# What a DUF6538 domain surface asks of a nanobody

Target, DUF6538 domain-containing protein from Azospirillum: MSSYLKRKGDRMVFRRRIPQSLIARFGRSKLAISLGDLGPRAARAKARALAAQSDELFSMVSRNLHLSPPK

Starting nanobody, the first reference: QVQLQESGGGLVQAGGSLRLSCAAAGRTSGILLMGWFRQAPGKEREFVGTMGWNLELAYYADSVKGRFIISRDNAKNTVYLQMNSLKPEDTAVYYCAADYADPRSGEVDTYWGQGTQVTVSS

Computed backbone of the complex, before any changes:
């Protein structure tokens, strides 16, 4: 299962592409967040939290782009 | 459950700046987004901006983009709204809101603060 968790050297990183339709809105194509030296279980838990947060953010932006104005 | 408390509102001249704070307490591990809404007298509540709880990514309403900046203090459960180049049209009660995932049902609910008044005089 892809949890957006990537190894970069001795560190783990949360990495997720921003949906194509939203890249212009955010001014970047990807999220990359260092997880530091967390153990495997803690790193997976944090990656799940970041995935859920980015899911909700992308959903909200997509709704606002679709419903503007009067939003 | 999570509790939100806004602060930092006040009276400011047009062109001025204010910084609002929103402190989150309680079970903050379920927070997905923190955001700001505002409501002027006689109008419906309006979206201002939001960001992911642990993300460096924010989204703003067109009316405030370029003037307002949302940020978070990593050492605190606090989100800020830096308001620059304020206009009389920005006068409103500003509410902090959090989208929160219920750990049992997985449903997302929104929690609200009590609001803080911002008045911009011409």

Structures and outcomes here are computed, not measured: each effect comes from comparing how a structure prediction model scores the interfaces. Residues are numbered sequentially along each chain.

## CDR1 and CDR2, with a first look at CDR3

Q: What happens when the binder's CDR1 takes L32V and L33V while its CDR2 takes L57D?

A: The candidate ranks far lower, and the reference stays as it was. In the reference, Leu32 sits against the target's Ala52, Gln53 and Glu56, Leu33 lies along the target's Glu56, Leu57 and Met60, and the binder's Leu57 touches the target's Phe26, Arg28, Leu31 and Leu57. With all three mutations, the model no longer places the binder reliably. An acid among such greasy neighbours is probably a poor fit at position 57, but the mutations came together, so the blame can't be divided.

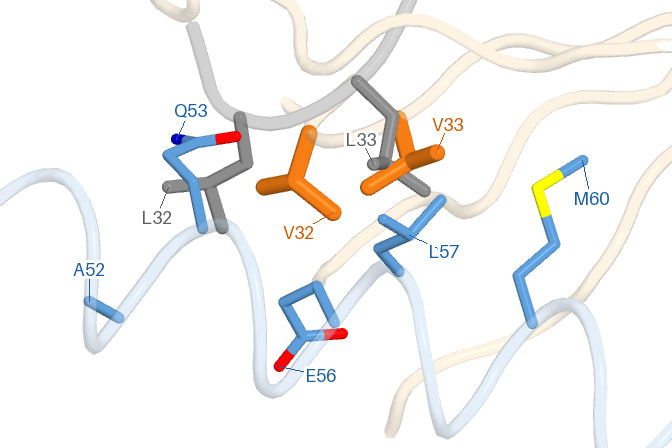
Close-up of L32V and L33V near the target's Ala52, Gln53, Glu56, Leu57 and Met60, with the old side chains gray, the new ones orange and the target blue. Dashes in these pictures mark polar contacts in a single prediction; the text follows the consensus of the predictions, so the two can differ.

Q: In CDR3, Glu107 has no lasting contact with the target. What does E107Y do on its own?

A: It is predicted to be strongly deleterious, and the mutation is not kept. The model loses its firm placement of the binder, so there are no trustworthy new contacts to read. Nor do the old ones explain the fall, since Glu107 was not holding on to anything.

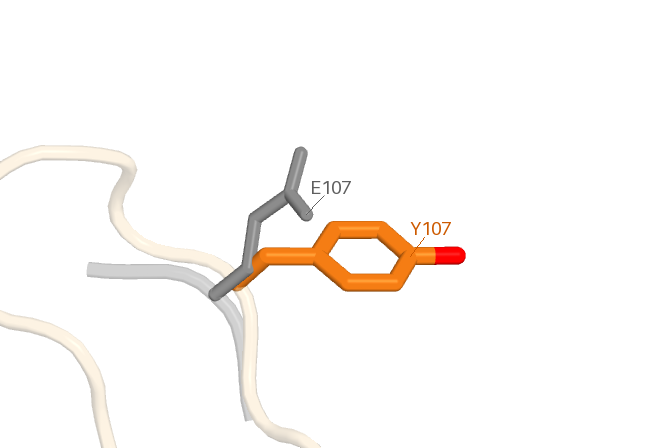
Close-up of E107Y, laid onto the earlier design's pose, with no target residue close enough to be drawn.

Q: What if L32V in CDR1 is combined with L55K and Y59V in CDR2?

A: Predicted affinity decreases sharply, and the reference is unchanged. Besides the Leu32 contacts, this candidate alters Leu55, which rests on the target's Leu50, Gln53 and Ser54, and Tyr59, which hydrogen-bonds to Arg25 and also lies against Arg25 and Val61. No dependable pose remains. Valine cannot replace tyrosine's side-chain hydrogen bond, which may be part of the cost, though the three mutations are not separated.

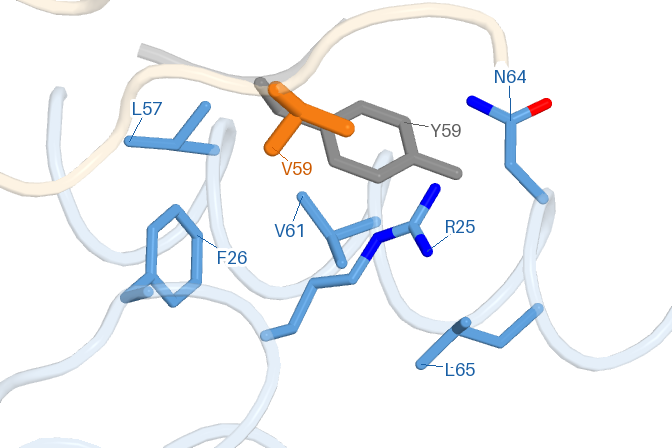
Close-up of Y59V, laid onto the earlier design's pose, near the target's Arg25, Phe26, Leu57, Val61, Asn64 and Leu65.

Q: Tyr59 can also be tested alone. Does Y59W, which keeps an aromatic ring, serve as well?

A: No, this candidate ranks far lower and is set aside. The model cannot settle on a pose, so the hydrogen bond to the target's Arg25 and the contacts with Arg25 and Val61 can no longer be counted on. Tryptophan is larger and lacks tyrosine's hydroxyl group, so an aromatic ring alone is probably not enough here.

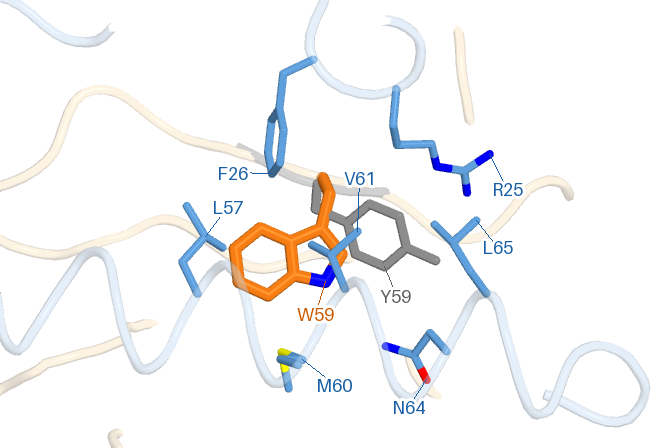
Close-up of Y59W, laid onto the earlier design's pose, near the target's Arg25, Phe26, Leu57, Met60, Val61, Asn64 and Leu65.

Q: How does the CDR1 site respond to L33S, a single swap from a greasy side chain to a small polar one?

A: The mutation is predicted to be strongly deleterious, so Leu33 stays. Leucine touches the target's Glu56, Leu57 and Met60; with serine, the predicted placement becomes unreliable. Serine likely offers too little greasy surface to this part of the target.

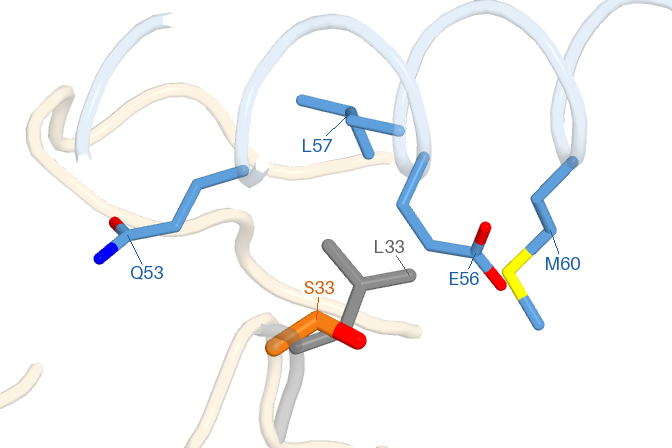
Close-up of L33S, laid onto the earlier design's pose, near the target's Gln53, Glu56, Leu57 and Met60.

Q: What follows from L32I in CDR1 together with T50Y in CDR2?

A: Again the candidate ranks far lower, and neither mutation is carried forward. Leu32 had its contacts with the target's Ala52, Gln53 and Glu56, and Thr50 touched Met60. Neither set survives in a pose the model trusts. Tyrosine is much bulkier than threonine and may crowd the site, but the pair leaves open which mutation matters more.

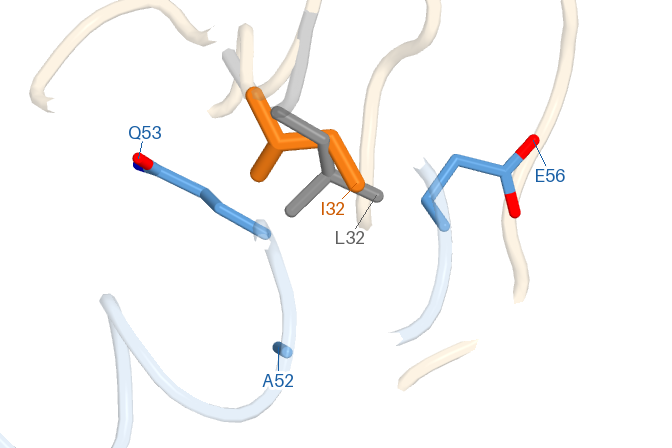
Close-up of L32I near the target's Ala52, Gln53 and Glu56.

## The CDR3 loop and the CDR1 contact beside it

Q: Pro103, in CDR3, has no lasting target contact. What does P103K change?

A: Predicted affinity increases, and Lys103 joins the reference. The new lysine has no lasting contact with the target either, so the contacts do not explain the gain.

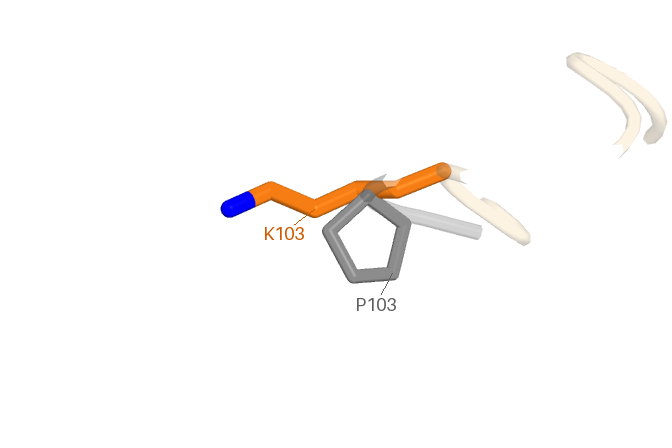
Close-up of P103K, with no target residue close enough to be drawn.

Q: Now L32F and G35H in CDR1 are joined by A97P at the start of CDR3. How does this candidate fare?

A: It ranks far lower, and the reference with Lys103 stands. Phe32 still sits against the target's Gln53 and Glu56 but no longer against Ala52. His35 only grazes Met60, and Pro97, like Ala97, reaches nothing. Elsewhere, Leu33 and Val108 lose their contacts with the target's Glu56, while the binder's Leu57 gains Ile18. The larger ring at position 32 may fit less well, but the trial does not isolate it.

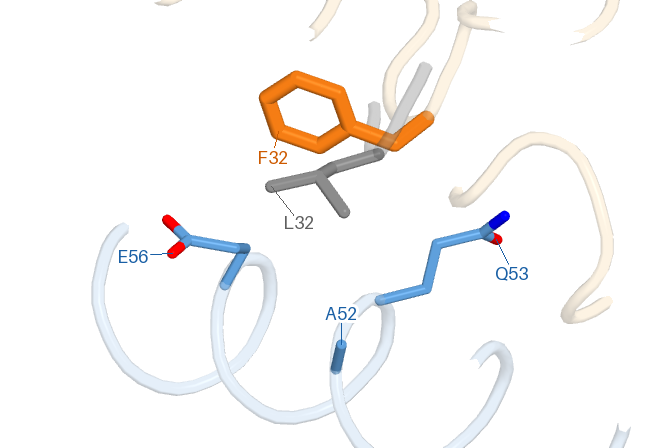
Close-up of L32F near the target's Ala52, Gln53 and Glu56.

Q: Asp99 in CDR3 lies near the target's Glu56, a residue of the same charge. What do D99N and D109Y do together?

A: The pair is predicted to be beneficial, and both mutations enter the reference. Asn99 hydrogen-bonds to Glu56 and rests against it, while Tyr109 meets Met60, where Asp109 had no lasting contact. Lys103 now forms a salt bridge with the target's Glu56, and the binder's own Glu56 makes a backbone hydrogen bond to Arg28. Val108 loses its contact with the target's Glu56. Removing a negative charge beside Glu56 probably helps, though Tyr109 may share the credit.

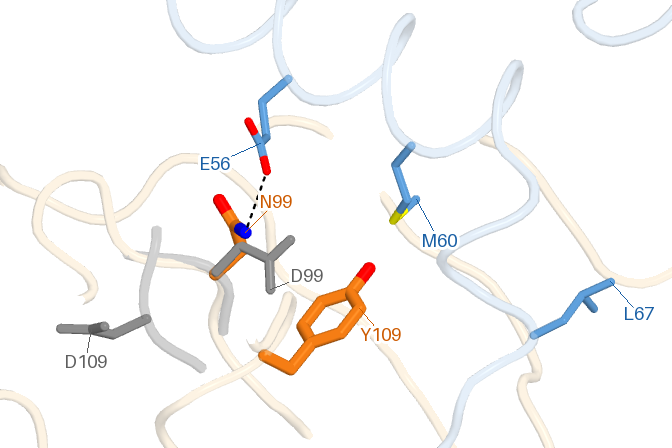
Close-up of D99N and D109Y near the target's Glu56, Met60 and Leu67.

## The CDR2 edge and the Glu56 contact

Q: What happens when L32E in CDR1 is paired with N54D in CDR2?

A: The candidate ranks lower, and the reference keeps Leu32 and Asn54. Glu32 loses Ala52 and brings a like charge close to the target's Glu56, a likely source of repulsion. Asp54 keeps its hydrogen bonds to Gln53 and adds a salt bridge with the target's Lys46, yet the pair as a whole still loses. The binder's Arg45 also lets go of Pro70.

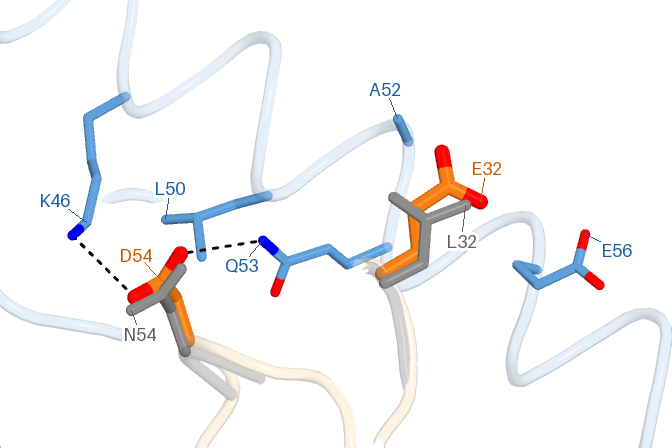
Close-up of L32E and N54D near the target's Lys46, Leu50, Ala52, Gln53 and Glu56.

Q: The binder's Leu57 sits near Arg28 as well as several greasy residues. Can L57E exploit that charge?

A: It does form a salt bridge with Arg28, but predicted affinity decreases and the mutation is dropped. Leucine touched the target's Ile18, Phe26, Arg28, Leu31, Leu57 and Phe58; glutamate keeps contact with Phe26, Leu31 and Leu57 but loses Ile18 and Phe58. One salt bridge probably does not repay placing a charge in such greasy surroundings.

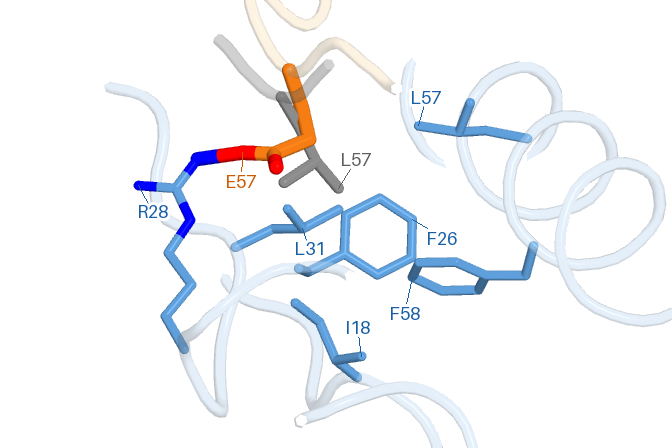
Close-up of L57E near the target's Ile18, Phe26, Arg28, Leu31, Leu57 and Phe58.

Q: With Asn99 now in the reference, what does the greasy N99V do?

A: It is predicted to be deleterious, so asparagine remains. Val99 only skims the target's Glu56 and has lost the hydrogen bond. New contacts from the binder's Phe37 and Trp112 to Pro69 do not make up for this. Valine's side chain cannot hydrogen-bond, which likely matters beside a charged residue.

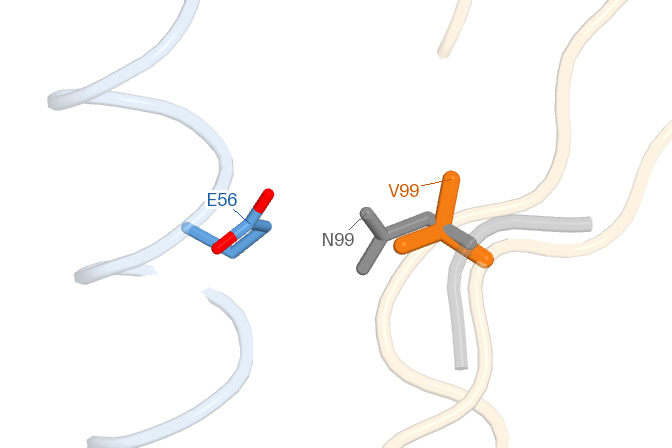
Close-up of N99V near the target's Glu56.

Q: Would the longer N99L do any better against the reference?

A: This candidate also ranks lower. Leu99 rests on the target's Glu56 and reaches Leu67, but the hydrogen bond to Glu56 is gone, as is the salt bridge from Lys103 to the same residue. Extra greasy contact probably does not make up for the lost polar partners.

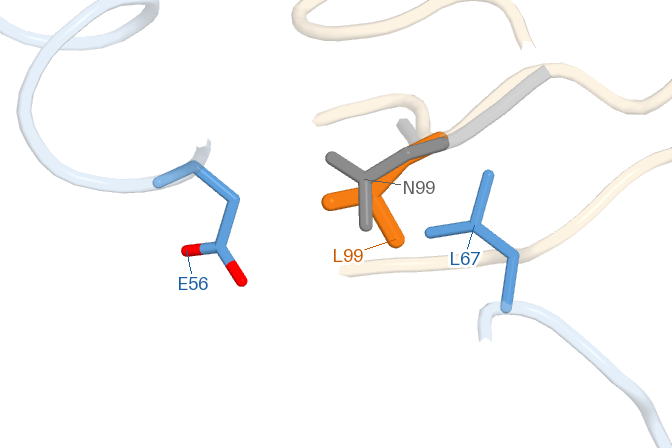
Close-up of N99L near the target's Glu56 and Leu67.

Q: Gly52 in CDR2 lightly brushes the target's Gln53 and Leu57. What does the much larger G52H bring?

A: The result is a far lower rank, and glycine is retained. His52 makes fuller contact with both Gln53 and Leu57, and the binder's Leu55 also gains Leu57. In exchange, Leu32 loses the target's Glu56, and Leu33 loses both Glu56 and Leu57. The added bulk may displace CDR1 from its better contacts.

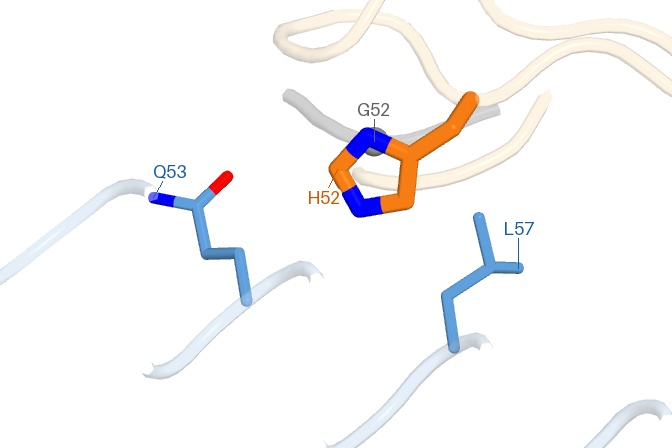
Close-up of G52H near the target's Gln53 and Leu57.

## CDR3 once more

Q: What does the reference gain or lose when N99S, E107Y and V108P are made together?

A: Predicted affinity increases, and all three mutations are carried forward. Ser99 keeps the hydrogen bond and contact with the target's Glu56. Tyr107 lies against Ser68, Pro69 and Pro70, where Glu107 had no lasting contact. Pro108 keeps Leu65 but gives up Met60, and the salt bridge from Lys103 to Glu56 disappears. Tyrosine's ring probably suits the two prolines, but the trial cannot apportion the gain. E107Y failed alone in the starting design, so its value seems to depend on its surroundings.

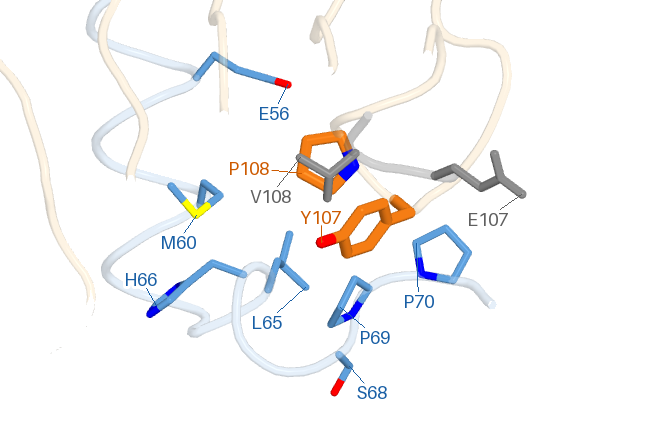
Close-up of E107Y and V108P near the target's Glu56, Met60, Leu65, His66, Ser68, Pro69 and Pro70.

Q: Ala101 has no lasting contact with the target. Does the larger, greasier A101L change anything?

A: The mutation is predicted to be neutral, and the reference keeps alanine. Leu101 also finds no lasting partner, which fits the flat result. Thr50 gains a contact with Met60, with no visible benefit.

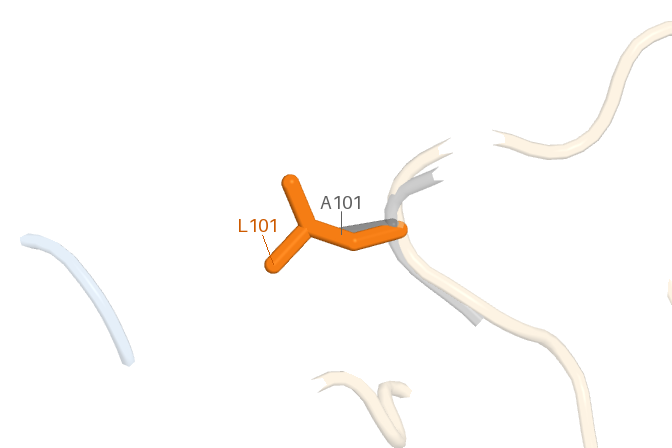
Close-up of A101L, with no target residue close enough to be drawn.

## The whole interface

The best design is therefore the last reference, which carries D99S, P103K, E107Y, V108P and D109Y. It is predicted to rank far above the starting nanobody.

Final design: QVQLQESGGGLVQAGGSLRLSCAAAGRTSGILLMGWFRQAPGKEREFVGTMGWNLELAYYADSVKGRFIISRDNAKNTVYLQMNSLKPEDTAVYYCAASYADKRSGYPYTYWGQGTQVTVSS

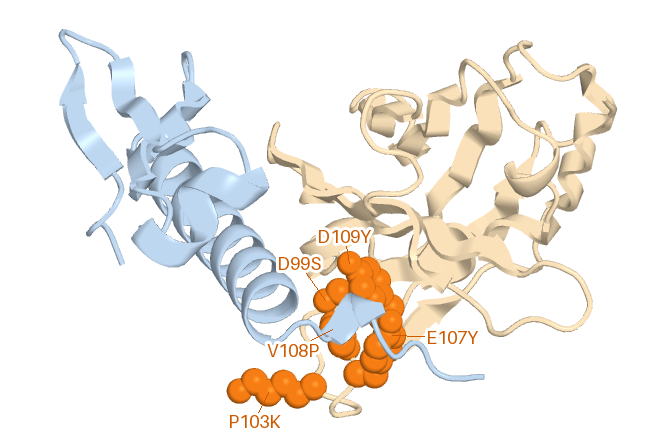
The whole final complex, with the target pale blue, the binder pale orange and the side chains that differ from the start shown as orange spheres.

## What this target wants from a binder

The predictions favor a greasy core from CDR1 and CDR2. Leu33 and the binder's Leu57 have the clearest support, since serine at 33 and glutamate at 57 each lower the rank alone. Leu32 is probably best kept too, though its valine, isoleucine, phenylalanine and glutamate replacements were all tried alongside other mutations. Tyr59 offers both a ring and a hydrogen bond to Arg25, and tryptophan does not replace it. Position 52 favors small glycine over bulky histidine. Asn54 supplies hydrogen bonds to Gln53, but whether aspartate could match it remains open.

Beside the target's Glu56, position 99 favors a small, polar, uncharged side chain: asparagine and serine both appear in improved designs, while valine and leucine fall behind asparagine. Acids near Glu56 look unwise, although both examples, at positions 32 and 99, were tested in combination.

At the far end, Tyr107 can cover Ser68, Pro69 and Pro70, but it is favored only within the later CDR3. The separate worth of Pro108 and Tyr109 is unknown, and Tyr109's contact with Met60 is not among those of the final complex. Lys103 helps for reasons its contacts do not show.

What the predictions advise against is trading greasy contact for charge in the core, adding bulk at position 52, or assuming that a new contact, even a salt bridge, must improve the whole.